# An antibody against a DUF296 domain protein

The antibody covered a patch of strands, with neighbouring loops and helices, on a bacterial DUF296 domain-containing protein. Every structure and binding effect described here was computed, not measured.

Target sequence: MKFQFTPEKIREIEKVLETKFTKKGNVYRAVMDNESENRRLSLEIYPDIKIGEKTGNLISIFTTGAHIQLHFCAGFVASDFLGEVTFFGQHAGRLSGIVVEKQAACSVFTNVDTGLLSGDFEKLAPEVMLSGIALSLTEPLLDKNDSQ

Starting antibody Fv: VH: EVQLQQSGPELVQPGASVKISCKTSGYTFTDYNIHWVKQSHGKSLEWIGGINPEDGEASYKQSFKDKATLTVDKSSSTAYMELNSLTSEDSAVYYCATEDGEYWGQGTLVTVSA VL: DILLTQSPAILSVSPGERVSFSCRASQSVRVLLHWFQQRINGSPRLLIEYVDTLISGIPSRFSGSGSGTDFTLTINSVESEDIADYYCQQDRDYPYTFGSGTKLEIK

In silico complex, binder last:
């Protein structure tokens, strides 16, 4: 039942994000960029480390002006179609995560009530799950037929 | 302080084998992958391969797959590279280094006599 | 294999001059490009990782720039201890590769 970052899973992430992880201590580190947008992102994966009184997976991201962490990462969804990897965790029926894009961008989502989203998201294909989450979060804005 | 201490120079006959050691200290041996690099006299650096000391899994540049064998000994915190079937083209200085390139051994000169 | 081409092969300058070393990759290595110094009879020494991040203990006169396929190492004011060969290296793809090197000489 426990999710673990295996070498095979690390290779899956490398393929989708078009990057390479370097092992440094107990950390996998990748540095990505987007030349046209002048962006750089460092992605660090800490498998099964001590976080407070418990152990778990930590995802740490450094960008210009931000340091973002996901504590107790419970898994990831890799989408070759979207060029994205979504690291997620769940607490008290709420889903939170970080989306990392091969273009060296990231975004966070938090406090998504899994009861408001239909289906069993952990069992869906990455493209379907990401589309479902995005539509659920943006649907009211799109229904107004906004143009500006 | 981190140190990678390599074994001393080797003068060998063609067709022989040599095993170069790289003893590490100042850090936890399994924390870094170890890479090996060849430098022929007056030439650039050439990556041979790397090894993960946690599980002993090695990867090689294709041209070195049948030439080099990488191993580790966790109990002595030592990495090894064995070169077989030596020819004059194998005469070079060989380095071990941590994967991130921050720490290097002093180099081991291998000379294959003509 | 990703080829790294360094130019020029030899730079000859006076102390205090600004110098630049060029490294060109045969295909994009994004920012996975690093610079090494090698003094005569010495081991390679990492100067800069990820194009522009100076390694601890390396003098601030060293800097790096570029991305993708074109990269530059710069020494703002050359000192006599900078006499060495300089190599770029990529770790984007296996096999990892090094550039052909540029020798820095002081007049």
């Amino acid at each position: 039942m426990k999710f673990q970052f295996t070498p095979e899973k690390i290779r899956e992430i490398e393929k989708v994000l078009e990057t390479k992880f370097t092992k440094k201590g107990n950390v996998y580190r990748a540095v990505m960029d987007n030349e046209s947008e002048n962006r750089r992102l460092s992605l660090e994966i800490y498998p099964d480390i001590k976080i407070g009184e418990k152990t778990g997976n930590l995802i740490s991201i450094f960008t210009t002006g931000a340091h973002i962490q996901l504590h107790f990462c419970a898994g990831f969804v890799a989408s070759d179609f979207l060029g994205e990897v979504t690291f997620f965790g769940q607490h008290a029926g709420r889903l939170s995560g970080i989306v990392v894009e091969k273009q060296a961008a990231c975004s966070v989502f938090t406090n998504v009530d899994t009861g408001l989203l239909s289906g069993d998201f952990e069992k869906l294909a990455p493209e379907v799950m990401l589309s479902g989450i995005a539509l659920s979060l943006t649907e009211p804005l799109l229904d107004k037929n906004d143009s500006q | 302080e981190v140190q990678l201490q390599q074994s001393g120079p080797e003068l060998v006959q063609p067709g022989a084998s040599v095993k170069i050691s790289c003893k590490t200290s100042g850090y936890t041996f399994t924390d870094y992958n170890i890479h090996w690099v060849k430098q022929s006299h007056g030439k650039s650096l050439e990556w041979i391969g790397g090894i993960n000391p946690e599980d002993g899994e090695a990867s090689y540049k294709q041209s070195f797959k049948d030439k080099a064998t990488l191993t580790v000994d966790k109990s002595s915190s030592t990495a090894y590279m064995e070169l077989n079937s030596l020819t004059s083209e194998d005469s070079a200085v060989y380095y071990c280094a941590t994967e991130d390139g921050e720490y290097w051994g002093q180099g081991t000169l291998v000379t294959v006599s003509a | 294999d990703i080829l790294l081409t360094q130019s020029p092969a030899i730079l000859s300058v006076s102390p205090g001059e600004r110098v630049s070393f060029s490294c060109r990759a045969s295909q994009s290595v994004r920012v996975l490009l690093h610079w090494f110094q090698q003094r005569i009879n010495g081991s390679p020494r990492l100067l800069i990782e990820y194009v522009d991040t100076l390694i601890s203990g390396i003098p601030s006169r060293f800097s790096g720039s570029g991305s993708g396929t074109d990269f530059t190492l710069t020494i703002n004011s050359v000192e006599s201890e900078d006499i060495a060969d300089y190599y770029c290296q990529q770790d984007r793809d296996y096999p990892y590769t090094f550039g052909s090197g540029t020798k820095l000489e002081i007049k």

HC and LC mark residues of the antibody's heavy and light chains, numbered sequentially along each chain. Each mutant was built from, and compared with, the baseline, meaning the best design up to that point.

## The target's strands, from Lys24 to Arg40

The first mutant combined HC Tyr32 to Ser with LC Tyr94 to Thr. The HC tyrosine had rested against target Lys24, while the LC tyrosine only grazed target Lys20. The pair was predicted to bind far worse, and no reliable binding pose emerged. Removing the rings may have cost packing against the long lysine side chains, but their separate effects were unknown.

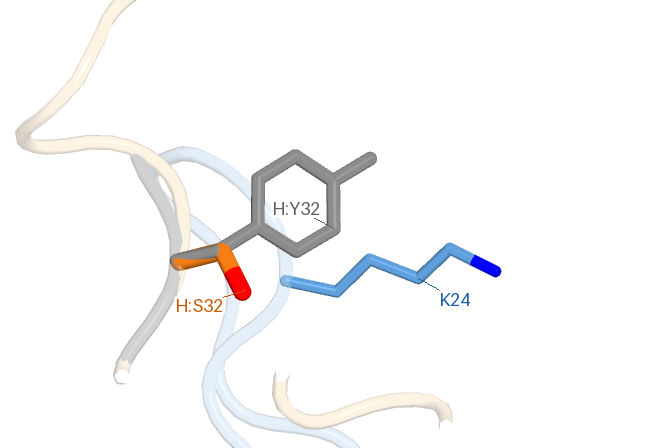
HC Tyr32 to Ser near target Lys24, overlaid on the baseline pose, with the old side chain gray, the new one orange and target residues blue. Each close-up shows one of several predicted models, with close polar atoms joined by dashes; the text goes by what most predictions agree on, which may be fewer bonds.

HC Asp100 to Tyr replaced a salt bridge partner of target Lys24. The modelled interaction got much weaker, with no dependable placement of the antibody. The charge was gone, and the bulky ring may also have crowded the strand.

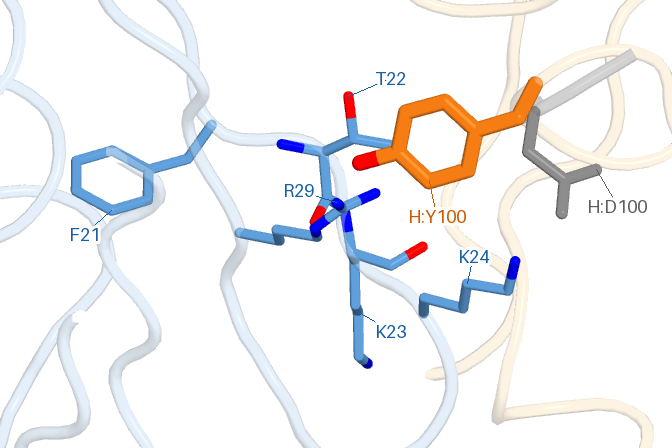
HC Asp100 to Tyr, overlaid on the baseline pose, beside target Thr22, Lys24 and Arg29.

LC Val31 to Glu altered a residue nestled against target Val31, Asp33 and Arg40. This was expected to hurt badly, and the pose became uncertain. A carboxylate probably suited neither the nonpolar valine nor the like-charged aspartate.

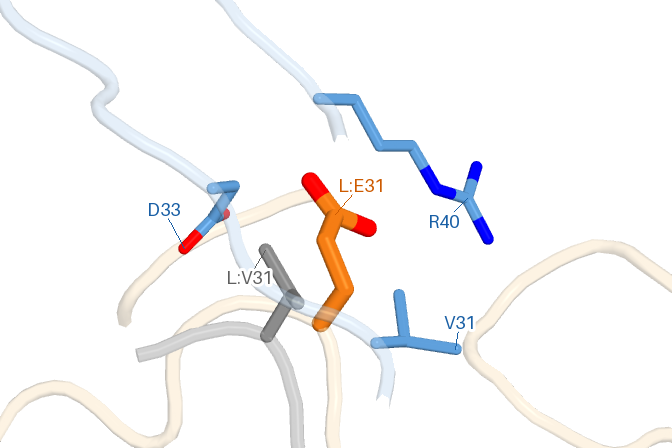
LC Val31 to Glu among target Val31, Asp33 and Arg40.

LC Arg30 to Lys came together with LC Leu32 to Phe. The arginine had hydrogen-bonded to the backbone of target Lys102, and the leucine had brushed target Lys20 and Val31. The mutant came out far behind in the prediction, without a trustworthy pose. Lysine's more limited hydrogen bonding or phenylalanine's bulk could have been responsible.

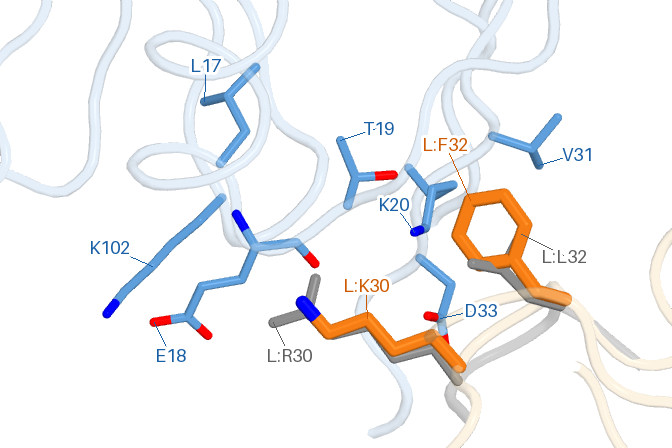
LC Arg30 to Lys and Leu32 to Phe, overlaid on the baseline pose, near target Lys20, Val31, Asp33 and Lys102.

HC Glu102 to Ser and LC Asp52 to Gly removed acids that had paired with target Lys24 and Arg40, respectively. Together they were predicted to be harmful, and the complex could not be modelled with confidence. Lost charge pairing was a plausible cause, though neither substitution was tested alone.

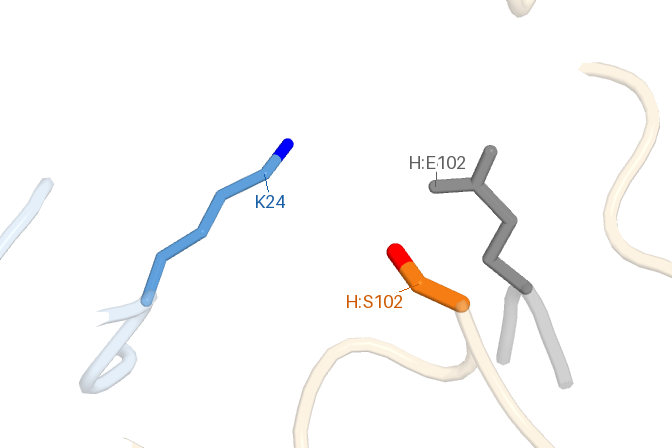
HC Glu102 to Ser beside target Lys24.

LC Leu32 to Asn revisited the residue lying lightly against target Lys20 and Val31. It was predicted to bind better and became the baseline. The asparagine only skimmed target Val31, but LC Arg92 gained a hydrogen bond to the backbone of target Glu18. LC Arg30 left target Lys102, and LC Val31 lost its packing on target Arg40. A small polar residue may have let the surrounding loops settle more favorably.

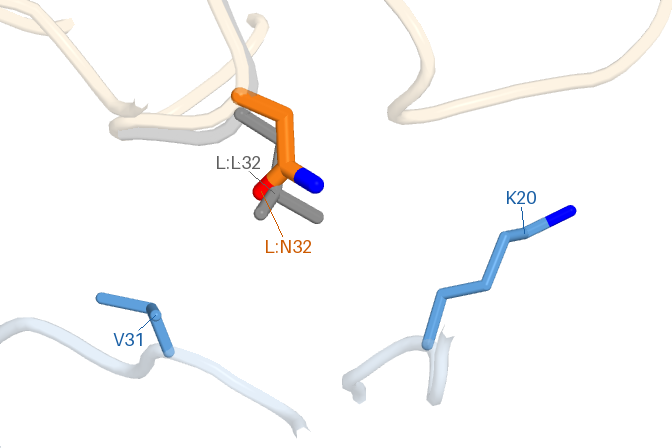
LC Leu32 to Asn near target Lys20 and Val31.

HC Glu99 to Ala was paired with LC Asp91 to Asn. The glutamate had packed against target Thr22, and the aspartate had lain just within reach of target Lys20 and Thr22. The modelled interaction became much weaker. The alanine made no lasting contact, while the asparagine kept its faint ones. Lost packing or reduced negative charge near the lysine might have explained it.

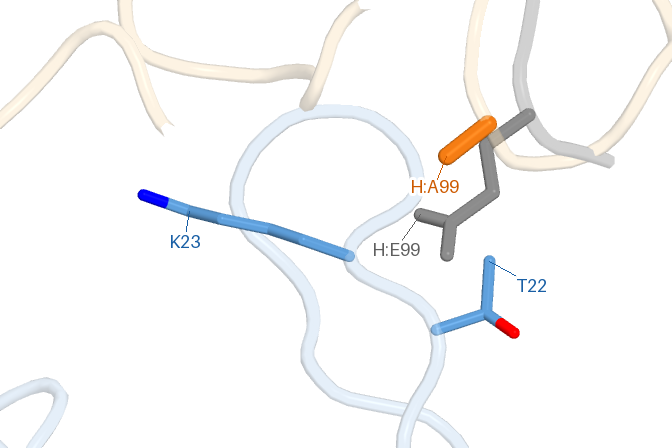
HC Glu99 to Ala near target Thr22 and Lys23.

LC Tyr50 to Phe removed the hydroxyl from a residue that lay against target Arg29 and Val31 and made a backbone hydrogen bond with target Arg40. It came out behind in the prediction. Those contacts all survived, although HC Glu54 lost a salt bridge to target Lys23. The local contacts did not explain the decline.

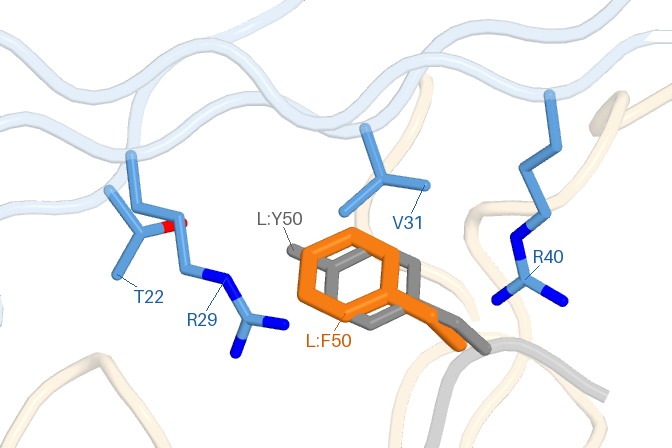
LC Tyr50 to Phe among target Thr22, Arg29, Val31 and Arg40.

## Arg11 and the Asp33–Arg40 edge

HC Glu57 to Tyr changed a residue with no steady hold on the target. The substitution was expected to hurt. The ring barely reached target Arg11, perhaps too little to repay the loss of an acid near a basic surface.

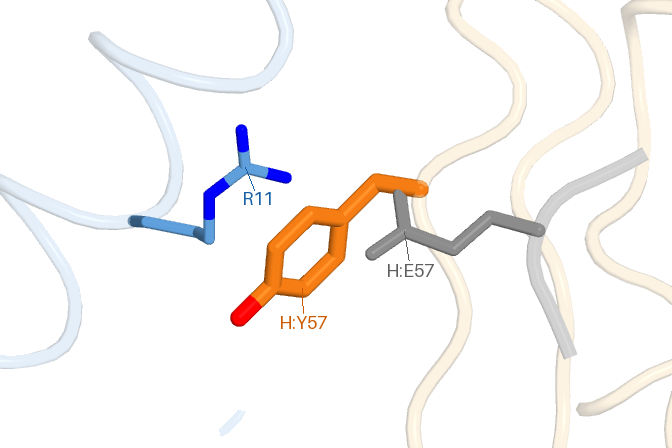
HC Glu57 to Tyr near target Arg11.

LC Arg30 to Leu accompanied LC Thr53 to Ser. In this baseline the arginine lay against target Asp33, forming a salt bridge and a hydrogen bond to its backbone, while the threonine grazed target Arg40. The mutant was predicted to bind much worse. Neither new residue held a contact, and HC Asp100 lost its salt bridge to target Lys24. Leucine's inability to make polar bonds was the likelier cause, though it was not isolated.

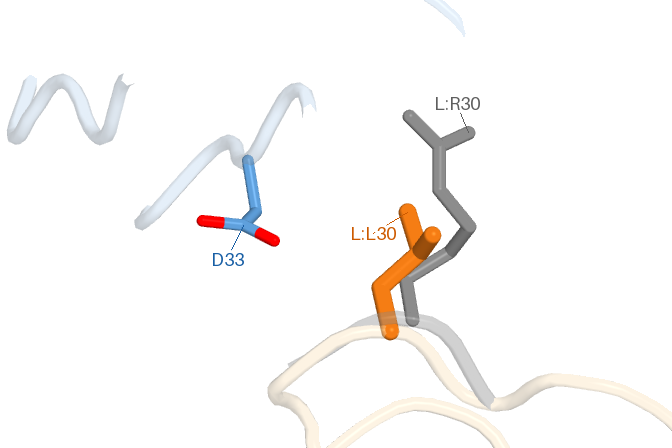
LC Arg30 to Leu beside target Asp33.

The next mutant carried HC Glu102 to Asp, shortening a salt bridge partner of target Lys24, and LC Thr53 to Glu, at the light contact with target Arg40. The combination was expected to help, and both substitutions entered the baseline. HC Asp102 kept the bridge, LC Glu53 formed salt bridges with target Arg29 and Arg40, and HC Asp100 gained packing on target Lys24. An acid reaching the arginines offered a likely explanation, but the HC change may have contributed.

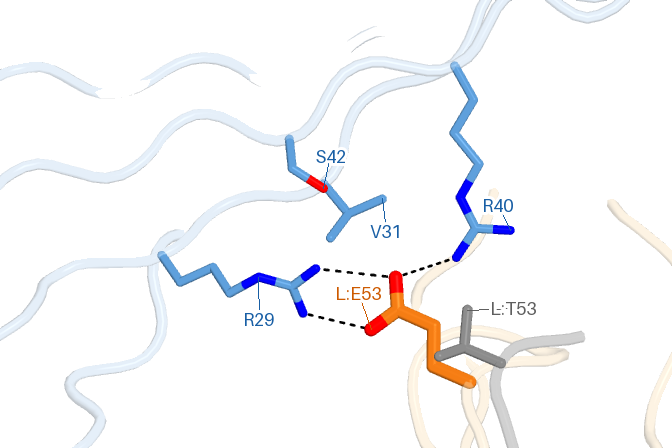
LC Thr53 to Glu with target Arg29, Val31, Arg40 and Ser42.

## The heavy-chain side, from Pro7 to Arg29

HC Pro53 to Thr was combined with HC Asp100 to Ser. The proline had made no consistent contact, whereas the aspartate had both packed and paired with target Lys24. This mutant came out ahead in the prediction and became the baseline. The serine kept the packing, and the threonine stayed clear of the target. Nearby, HC Asn52 and HC Glu54 settled against target Pro7, and HC Glu54 hydrogen-bonded to target Tyr28. Replacing proline may have relaxed that loop. The charge at HC position 100 appeared dispensable here, suggesting that bulk had been the earlier tyrosine's problem.

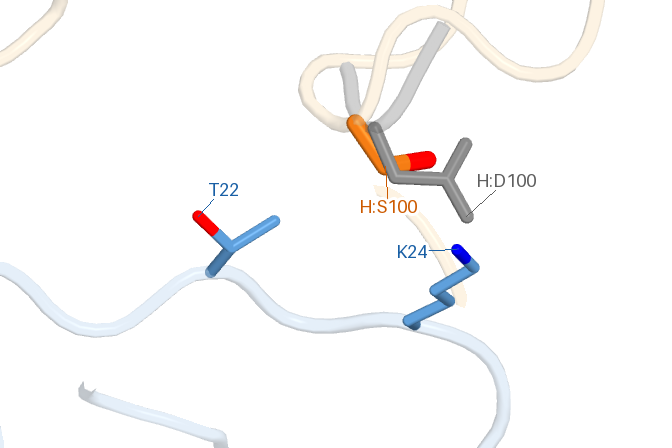
HC Asp100 to Ser beside target Thr22 and Lys24.

HC Glu57 to Tyr was tried again, now that the glutamate brushed target Arg11. This time it was predicted to be harmless but no improvement, and it was not kept. The ring packed against target Arg11, and LC Tyr94 against target Lys20. Closer packing may have offset the lost charge in this background.

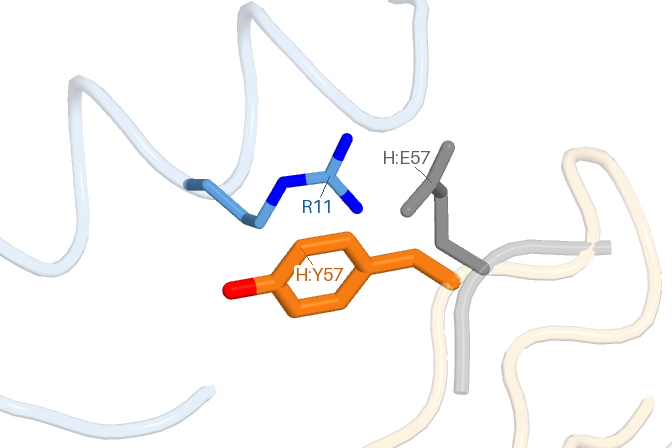
HC Glu57 to Tyr with target Arg11.

HC Tyr32 to Asn came with LC Glu53 to Gln. The tyrosine had covered target Lys24 and Gly25, and the glutamate had bridged target Arg29 and Arg40. The modelled interaction got weaker. The asparagine hydrogen-bonded to the backbone of target Gly25, and the glutamine to target Arg29. These neutral bonds apparently could not replace the ring packing and charge pairing together.

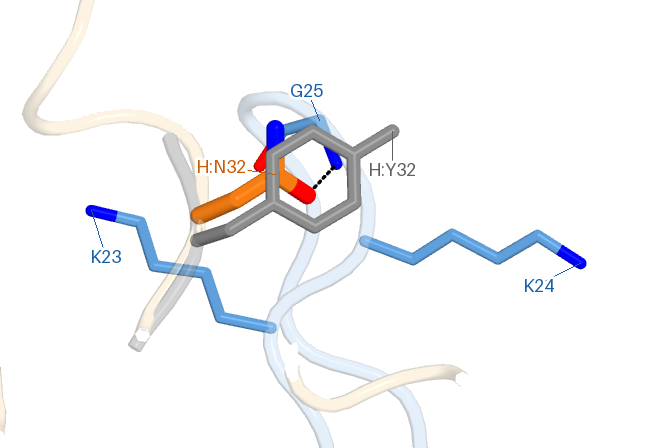
HC Tyr32 to Asn near target Lys23, Lys24 and Gly25.

HC Glu54 to Ile was joined by HC Glu57 to Tyr. The first glutamate had packed on target Pro7, paired with Lys23 and hydrogen-bonded to Tyr28; the second had grazed target Arg11. Predicted binding was about unchanged, so the baseline stood. The isoleucine packed on target Pro7 and Lys23, and the tyrosine on target Arg11. HC Asp31 left target Asn26 and took over the bridge to Lys23, which may have compensated.

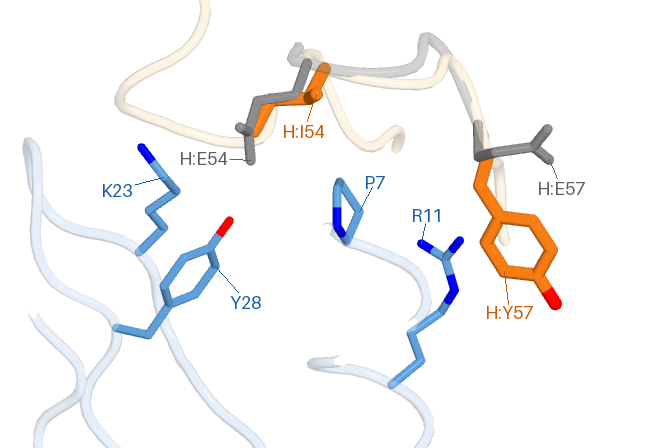
HC Glu54 to Ile and Glu57 to Tyr with target Pro7, Arg11, Lys23 and Tyr28.

HC Ala58 to Thr changed a position with no stable target contact. It came out level in the prediction and was not carried forward. The threonine also stayed out of contact. HC Glu99 and LC Tyr96 newly engaged target Lys20, without evident benefit.

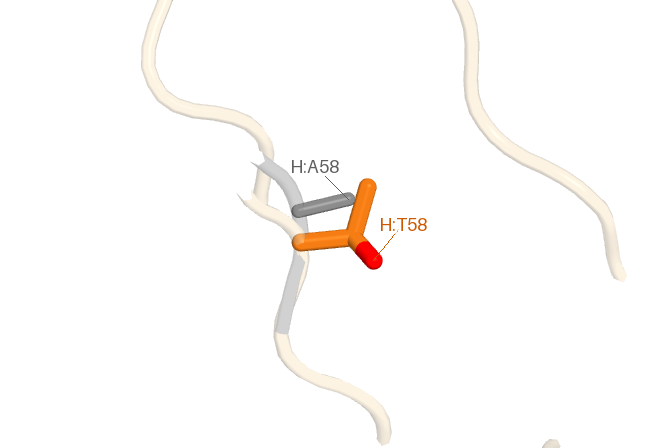
HC Ala58 to Thr, with no target residue close enough to draw.

HC Glu54 to Ile was also paired with HC Glu99 to Gly. These glutamates had contacted target Pro7, Lys23 and Tyr28, and target Thr22, respectively. The mutant was predicted to bind worse. The isoleucine touched only target Pro7, the glycine scarcely reached target Thr22, and HC Asp31 again exchanged target Asn26 for Lys23. Because the isoleucine had been tolerated in another pairing, suspicion fell on the glycine.

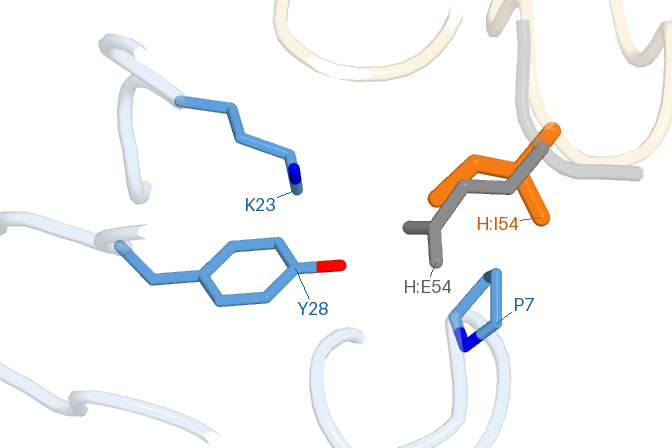
HC Glu54 to Ile near target Pro7, Lys23 and Tyr28.

## The interface as a whole

The best design carried LC Leu32 to Asn, LC Thr53 to Glu, HC Pro53 to Thr, HC Asp100 to Ser and HC Glu102 to Asp. It was predicted to bind far better than the starting antibody, with a confidently modelled interface.

Final antibody Fv: VH: EVQLQQSGPELVQPGASVKISCKTSGYTFTDYNIHWVKQSHGKSLEWIGGINTEDGEASYKQSFKDKATLTVDKSSSTAYMELNSLTSEDSAVYYCATESGDYWGQGTLVTVSA VL: DILLTQSPAILSVSPGERVSFSCRASQSVRVNLHWFQQRINGSPRLLIEYVDELISGIPSRFSGSGSGTDFTLTINSVESEDIADYYCQQDRDYPYTFGSGTKLEIK

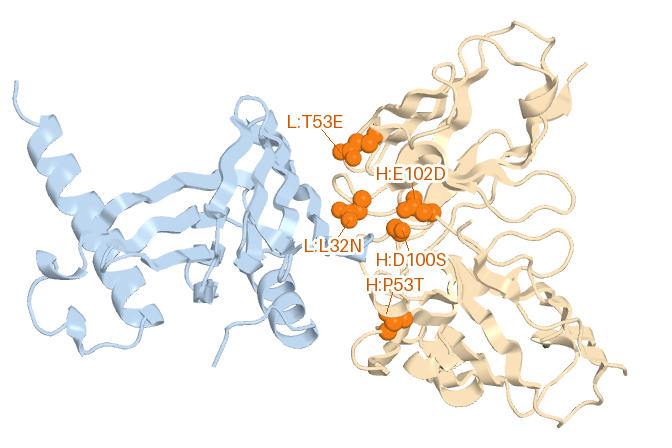
The final complex, with the target pale blue, the antibody pale orange and side chains differing from the start as orange spheres.

The predictions favored acids facing the target's basic strands: HC Asp102 at Lys24, LC Glu49 at Lys24 and Arg29, LC Asp52 at Arg40, and LC Glu53 at both arginines. Target Asp33 called for the opposite charge, supplied by LC Arg30. Favored packing came from HC Tyr32 over target Lys24 and Gly25, HC Glu99 against target Thr22, and LC Val31 and LC Tyr50 around target Val31. A small polar side chain suited LC position 32 and, in combination with HC Thr53, HC position 100.

The predictions argued against a large ring at HC position 100, an acid at LC position 31 and removing the hydroxyl of LC Tyr50. Mutants that shrank HC Tyr32 or HC Glu99, or replaced LC Arg30, also fell behind, though always with a second substitution present.